# A minibinder on the loops of a DUF72 protein

The binder covered a surface made mostly of loops on a DUF72 domain-containing protein from Burkholderiales. Arginines and lysines are spread across this surface, with aromatic side chains between them. All structures and binding outcomes described here were computed, not measured.

Target: MDIRCGTAGWTDKTLIACKRFYPRGSSSAEARLRFYASQFPLVEVDSAYYAMPSASNAQLWFERTPEGFTFNFKAFRLFTGHQTSPDALPRDIAMALPDGIISARKKNVYYRDMPGDIRDELWQRYREALEPLRASRRLGAVLFQFAPWITRAPDGLALVEECRARMAGYMMAAEFRNQSWFDDEHAAWSLEFLRERGIVHVIVDAPPDVSNRVHTVWEVTNPALAMVRLHGRNTQTWGATGAASAADRFDYDYSEAELTDLAVPIRAIARRAGRTHVIFNNCFEDQGQRNARTLMSVLEGIKDAP

Starting binder: MEEVRERLEEKMEGMDREEVEDLVDYFLFLLDQGELDKINEILSTNEKLTPEDREQIRKILYEALDEAMKR

The predicted pose of the binder on its target:
């Protein structure tokens, strides 16, 4: 049973500013990654959502991490159907966009707008950028967090299929943000759709009683890898008390009791997959890093599942 | 665009981060598509938004559209 814990990102501003995680003097990009990789076996690269990754950065990350360290990547926002500013595209691609793809009303491009030759070029560059980490066995999964308007309808199914085909030879994980995928009537169908394609179902922890979100489904769809993402359970942002601000939404510190409870289904999942990735996405100050360390300690202390 | 996102997020107190991110992205997507009727439908059916929040969100989105059309 192989369970690896890590965080979404390692260099966000509040983490650095809190001065509790990085040793004094660890101020270079190299020093920070070397330190992070000395503490955790896994990280999710979220910066790759906002801009196409580069092979040169991937090469540096390989050189700066020990054997066995793993990078998961959050897929580029265009590929997941999200709005994408032309400024986030490679400059030559942005200059080659068809006339009229942007207008006074429409400020963003979308994958559905891309001509086939531009799609081919973007995917080729994407795969080339990831190759240093894949070839050196540092690459885990590429996580496609699909936009909330990507539904279980023909267009949404086609997008997921295209991503799967374009990621041939890489491990693809999918996180859905539209309720149509995992409502009670269709959850089994969606799991089988993923399983048939070898796509890793991303298990998402959510606050209790979150009716507007996709149901949490503890299932394995690829025997090689299970993935759990923990976004925090900040129930204080509910409107009943009126105290929460926008900034408070990111501020959630899992208790040891909560992590002990989560360890039970995590261990159950881990028995069904060759490896399990647990990613803490509660990225305020050092909370994710502390929570990942606490969960690792809890998992080491547990001999039997309840 | 970033200013519009921040203004929208301020009107969604009582939602968690994932809910806010999804809803803001969806509204901006619908604005890009010109789907104003769908925006209004979503506002009217979201139980976590007060009537005041709904009106303020609509105002923010319509102001953003109006500014865009002026160039």
């Amino acid at each position: 049973m192989d369970i690896r814990c890590g965080t979404a990102g390692w260099t966000d501003k509040t983490l650095i500013a809190c001065k509790r995680f990085y040793p004094r003097g660890s101020s270079s990009a190299e020093a920070r990654l070397r330190f992070y990789a000395s503490q955790f076996p896994l990280v999710e690269v979220d910066s790759a959502y906002y801009a196409m990754p580069s092979a040169s950065n991937a090469q540096l990350w390989f050189e700066r991490t020990p054997e066995g360290f793993t990078f998961n990547f959050k897929a580029f926002r265009l590929f997941t159907g999200h709005q994408t500013s032309p400024d986030a595209l490679p400059r030559d691609i942005a200059m080659a966009l068809p006339d009229g793809i942007i207008s006074a009303r429409k400020k963003n491009v979308y994958y559905r707008d891309m001509p086939g030759d531009i799609r081919d070029e973007l995917w080729q560059r994407y795969r080339e950028a990831l190759e240093p980490l894949r070839a050196s066995r540092r690459l885990g999964a590429v996580l496609f967090q699909f936009a909330p308007w990507i539904t279980r309808a023909p267009d949404g199914l086609a997008l997921v299929e295209e991503c799967r085909a374009r990621m041939a030879g890489y491990m693809m994980a999918a996180e859905f943000r539209n309720q149509s995928w995992f409502d009670d009537e269709h959850a089994a169908w969606s799991l089988e759709f993923l399983r048939e394609r070898g796509i890793v179902h991303v298990i998402v922890d959510a606050p209790p009683d979150v009716s507007n979100r996709v149901h949490t489904v503890w299932e394995v769809t690829n025997p090689a890898l299970a993935m759990v993402r923990l976004h925090g359970r900040n129930t204080q942002t509910w409107g009943a008390t009126g105290a929460a601000s926008a900034a408070d939404r990111f501020d959630y510190d899992y208790s040891e009791a909560e992590l002990t409870d989560l360890a039970v289904p995590i261990r159950a999942i881990a028995r069904r997959a060759g490896r399990t990735h647990v990613i803490f996405n509660n990225c305020f100050e050092d909370q994710g890093q502390r929570n990942a360390r606490t969960l690792m300690s809890v998992l080491e202390g547990i001999k039997d599942a309840p | 665009m970033e200013e519009v996102r921040e203004r929208l997020e301020e009107k969604m107190e009582g939602m968690d981060r994932e809910e806010v991110e999804d809803l803001v992205d969806y509204f901006l997507f619908l604005l890009d598509q010109g789907e104003l009727d769908k925006i209004n439908e979503i506002l009217s059916t979201n139980e976590k938004l007060t009537p005041e929040d709904r009106e303020q969100i609509r105002k923010i989105l319509y102001e953003a559209l109006d500014e865009a059309m002026k160039r």

Each mutant was made from the incumbent, the best design so far, and compared with it. Residues belong to the binder unless marked as the target's.

## Helix 2 and its flanks

The first mutant combined E to D at position 9, F to W at position 29 and R to Q at position 71. F29 had rested against target Y110, R112 and W149, while E9 grazed target R249 and R71 had no steady partner. The set was computed to be strongly unfavorable. No reliable pose emerged; tryptophan may have been too bulky, but it was not tested alone.

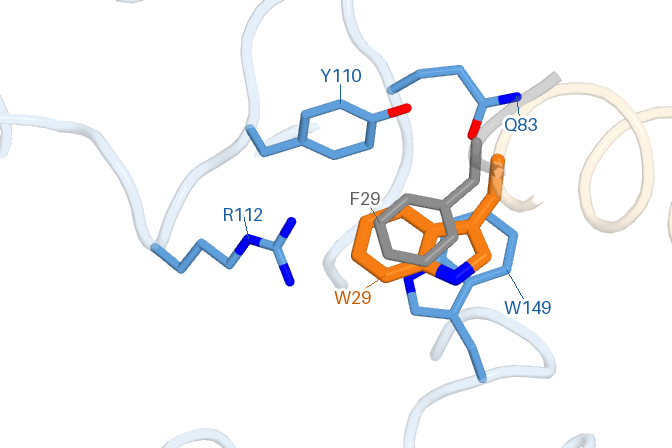
F to W at position 29 near target Y110, R112 and W149, with the old side chain gray, the new one orange and target residues blue. Dashes in these pictures mark polar contacts in a single prediction; only those that persist from model to model count as bonds in the text.

Next, F to E at position 29 replaced the same ring, while E to D at position 18 shortened a side chain salt-bridged to target R177. Computed to be highly unfavorable, this mutant could not be placed with confidence. A carboxylate was probably a poor substitute for a ring among aromatic neighbors.

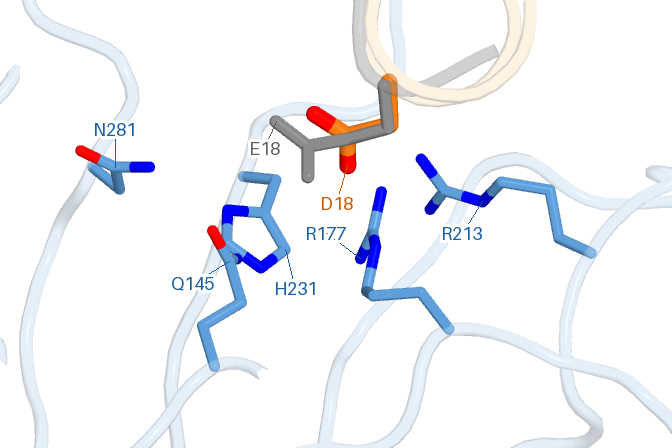
E to D at position 18, overlaid on the earlier pose, near target R177, R213 and H231.

R to Y at position 17, D to I at position 25 and D to T at position 32 spanned helix 2. R17 had contacted target R249, F250 and N281; D25, target Q83 and W149; and D32, the target loop from K106 to Y110. The combination was computed to be very unfavorable and gave no dependable pose, perhaps because several hydrogen-bonding positions changed at once.

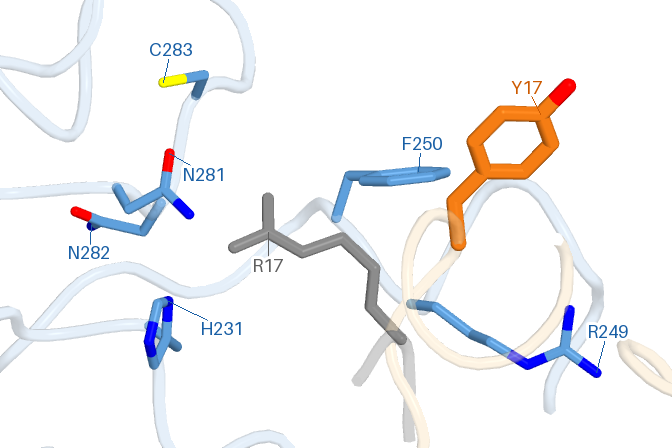
R to Y at position 17, overlaid on the earlier pose, near target R249, F250 and N281.

Outside that helix, E to G at position 9 came with L to I at position 65 and R to L at position 71. Only L65 had a firm contact, with target R105. These edits were computed to be unfavorable. I65 lost that contact, G9 skimmed target W238, and the backbones of M12 and M15 released target R249. Glycine and isoleucine may both have suited their helices less well.

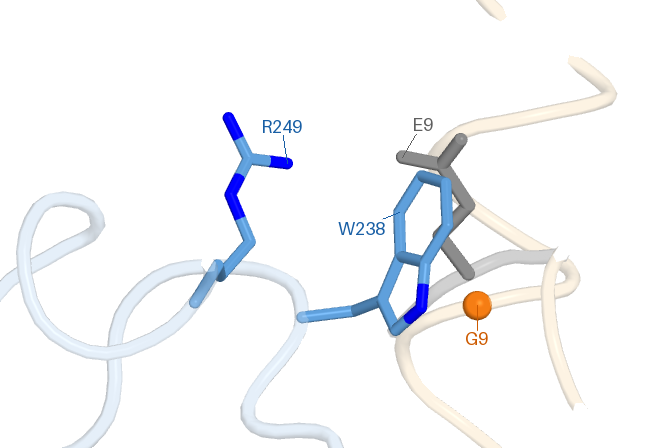
E to G at position 9, with target W238 and R249.

M to L at position 15 and E to R at position 19 altered residues that had touched target R249 and R213, respectively. The pair was computed to be strongly unfavorable. R19 formed a salt bridge with target D209, but M12, L15 and V20 all lost contact with target R249, which the new bridge apparently could not offset.

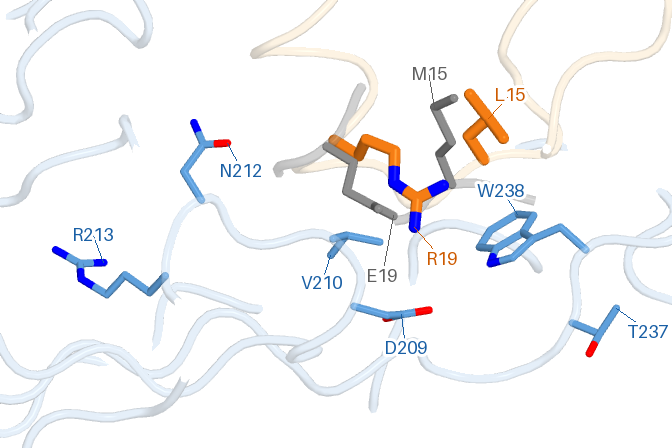
E to R at position 19 and M to L at position 15, with target D209, R213 and W238.

Another mutant carried D to T at position 16, D to K at position 22 and D to E at position 32. D16 and D22 had formed salt bridges with target R213 and R177, respectively, and D32 had hydrogen-bonded to target K107, N108 and Y110. It was computed to be very unfavorable, with no trustworthy pose. Repulsion between K22 and target R177 was one plausible cause.

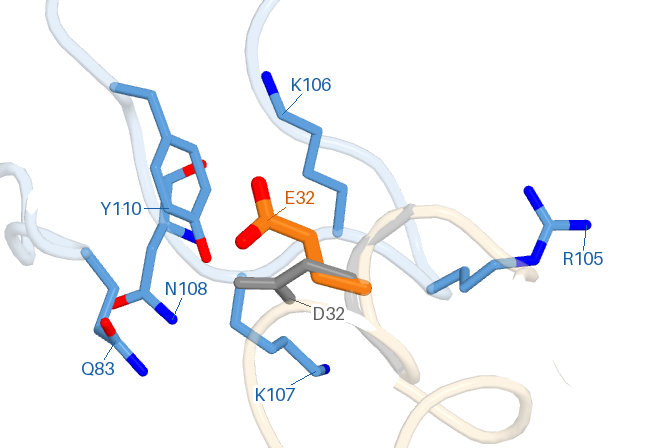
D to E at position 32, overlaid on the earlier pose, beside target K106, K107, N108 and Y110.

## Around target Y110 and R177

Q to F at position 33 was paired with N to H at position 46. Q33 had only brushed target K106 and Y110, and N46 target N212. The pair was computed to be favorable, and this mutant became the incumbent. F33 lay against target K106, Y110 and R112, H46 hydrogen-bonded to target N212, and E9 and E13 bonded to target W238. A ring plausibly suited the tyrosine and its long cationic neighbors, though either edit could have contributed.

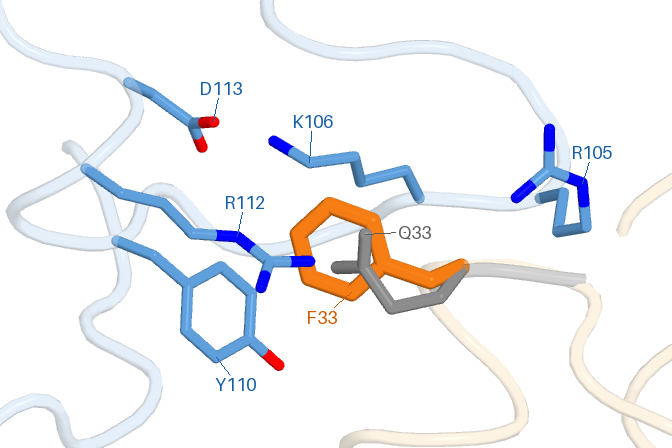
Q to F at position 33, with target K106, Y110 and R112.

F to M at position 33 then replaced that ring, alongside E to R at position 19, where glutamate had touched target R213. Together they were computed to be highly unfavorable. M33 kept target K106 and Y110 but not R112, R19 made only glancing contacts, and D16 lost its salt bridge. Both mutants carrying R19 fared badly, suggesting that positive charge was unwelcome near target R213.

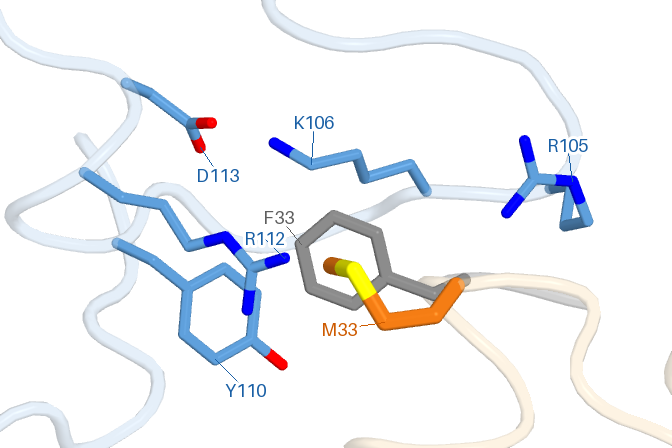
F to M at position 33, with target K106, Y110 and R112.

The next mutant had E to S at position 18, H to Q at position 46 and T to S at position 50. E18 had bridged to target R177 while close to the like-charged target E175; H46 had bonded to target N212, and T50 was free. The result was computed to be about neutral, so the incumbent stayed. In a shifted pose, S18 hydrogen-bonded to target R177, Q46 had no steady partner and S50 met target W238. The charge at position 18 seemed dispensable.

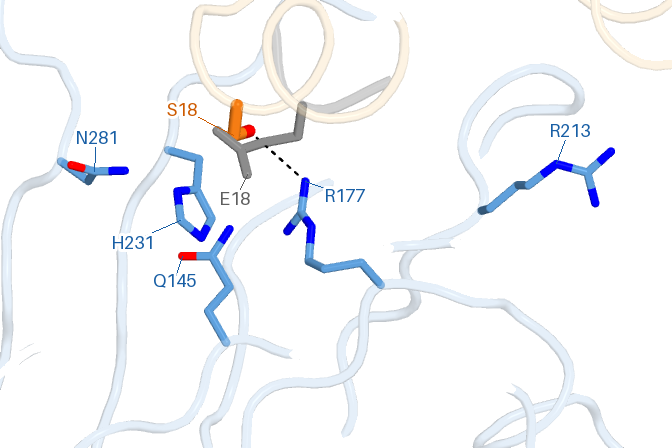
E to S at position 18, with target R177, R213 and H231.

E to M at position 6 changed a residue with no steady contact, and M to E at position 15 one whose backbone bonded to target R249. This was computed to be strongly unfavorable. The binder shifted, E15 only grazed target P207, V210 and N234, and contacts with target T237 and W238 were lost. With leucine also faring badly here, methionine may have supported the binder's loop.

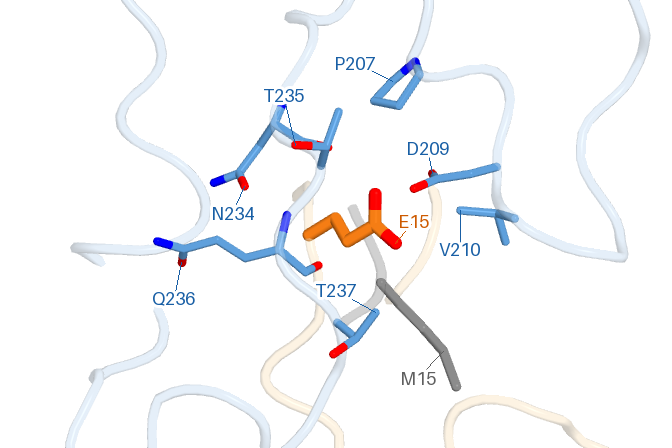
M to E at position 15, with target P207, V210 and N234.

D to W at position 22 replaced a salt-bridge partner of target R177, and K to N at position 48 a residue lightly touching target V210 and S211. The mutant was computed to be very unfavorable. W22 lay against target P148, R177 and N212, and D25 took up a bridge to target R177, but contacts with target W238 fell away. Bulk at the center may have unseated the neighboring patch.

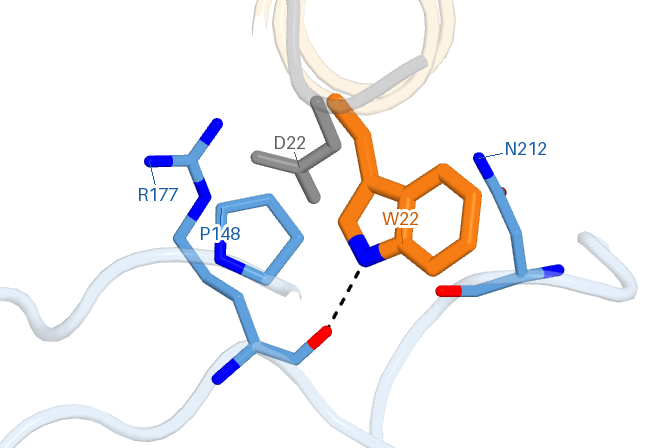
D to W at position 22, with target P148, R177 and N212.

D to T at position 16, E to S at position 18 and F to Y at position 29 came together. The acids had bridged to target R213 and R177, respectively, and F29 had sat against target Y110, R112 and W149. Computed to be favorable, all three passed into the new incumbent. T16 touched target P207 and R233, S18 hydrogen-bonded to target R177, and Y29 kept its aromatic neighbors while hydrogen-bonding to target R112. That bond and relief of repulsion from target E175 may have helped, although S18 had also appeared in a neutral mutant.

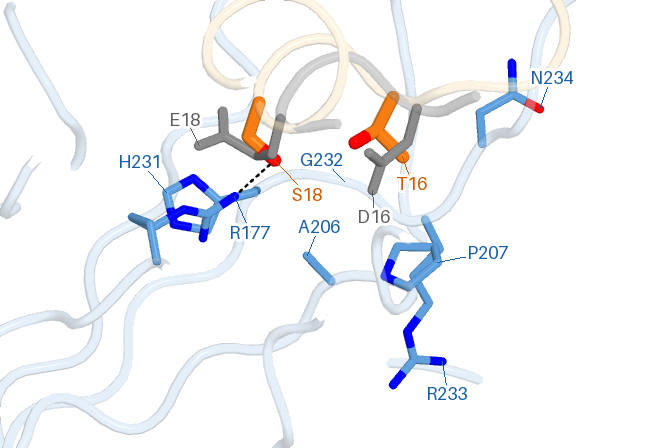
D to T at position 16 and E to S at position 18, with target R177, P207, H231 and R233.

## Helix 1 and the following loop

R to E at position 5, E to L at position 9 and T to S at position 45 followed. R5 had sat near the like-charged target R77, the E9 backbone had bonded to target R249, and T45 had no steady partner. The trio was computed to be strongly unfavorable. E5 found no partner, L9 merely brushed target W238, and E19 gained a bridge to target R213. These contacts did not explain so large a drop.

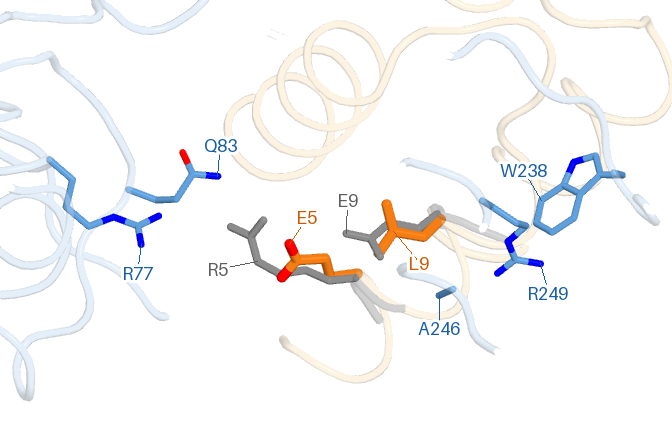
E to L at position 9 and R to E at position 5, with target R77, W238 and R249.

In the loop, G to N at position 14 accompanied T to S at position 16. G14 had skimmed target T235, and T16 had touched target P207 and R233. The edits were computed to make little difference and were not kept. Both new residues bonded through their backbones to target N234, perhaps balancing the lost contact with target P207.

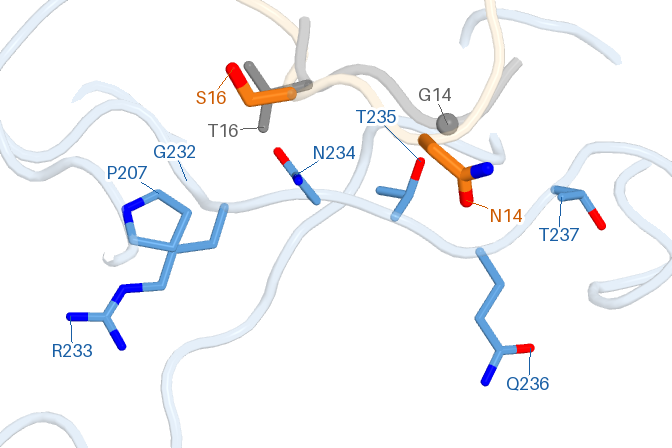
T to S at position 16 and G to N at position 14, with target P207, R233 and N234.

## The binding face of helix 2

Y to F at position 29 and F to Q at position 33 restored the starting residues beside target Y110 and R112, while L to Y at position 49 changed a residue without steady contacts. This was computed to be highly unfavorable. F29 lacked the hydrogen bond to target R112; Q33 made one but lost the ring's packing. The packing probably mattered, though an effect of Y49 could not be excluded.

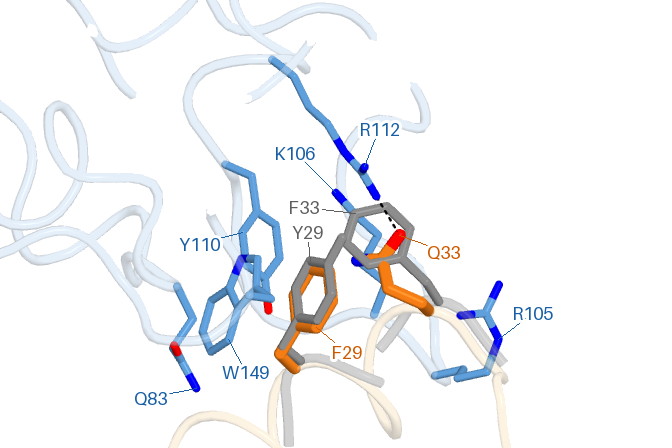
Y to F at position 29 and F to Q at position 33, with target K106, Y110, R112 and W149.

R to D at position 17 joined F to L at position 33 and E to D at position 47. R17 had leaned on target F250 and F33 on target K106, Y110 and R112, while E47 was free. The mutant was computed to be unfavorable. D17 hydrogen-bonded to target N234 and F250, but S18 lost target R177 and H231, and L33 made only a backbone bond to target R105. The losses apparently outweighed the gains.

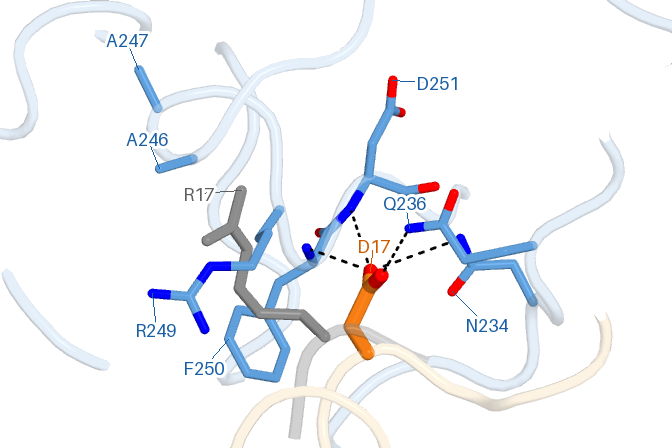
R to D at position 17, with target N234, R249 and F250.

D to Y at position 22, Y to V at position 29 and F to I at position 33 replaced the acid facing target R177 and both rings beside target Y110. The set was computed to be very unfavorable. In a different pose, Y22 hydrogen-bonded to target R177, while V29 and I33 still touched target Y110. Branched aliphatics likely replaced the rings poorly, and the salt bridge was gone.

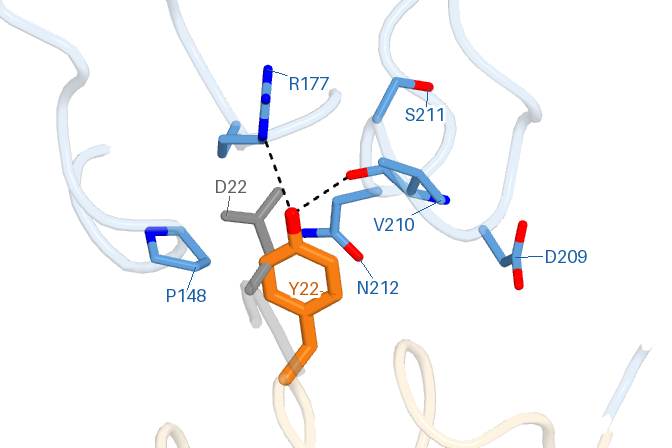
D to Y at position 22, with target P148, R177, V210 and N212.

## The whole interface

The best design carried T16, S18, Y29, F33 and H46. It was computed to be favorable relative to the start, with a confidently predicted interface.

Final binder: MEEVRERLEEKMEGMTRSEVEDLVDYFLYLLDFGELDKINEILSTHEKLTPEDREQIRKILYEALDEAMKR

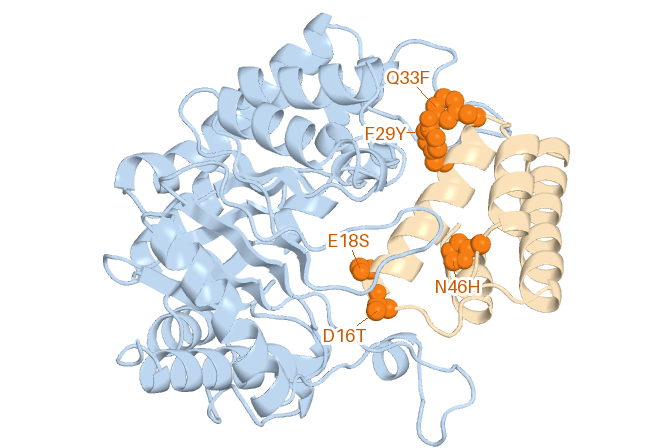
The final complex, with the target pale blue, the binder pale orange and side chains that differ from the start as orange spheres.

The predictions favored an interface carried by helix 2, although no edit was tested alone. At one end they favored tyrosine at position 29 and phenylalanine at 33, against target Y110 and R112, with D32 hydrogen-bonding to the adjoining target loop and D25 and Y26 covering target W149. In the middle they favored aspartate at 22, paired with target R177. At the other end, small hydroxyl side chains suited positions 16 and 18, with M15 retained and R17 against target F250.

Disfavored mutants included those with positive charge at 19 or 22, a large ring at 22, tryptophan at 29, or a nonaromatic residue at 29 or 33. A new salt bridge alone was no guide to better predicted binding, especially when existing contacts were lost.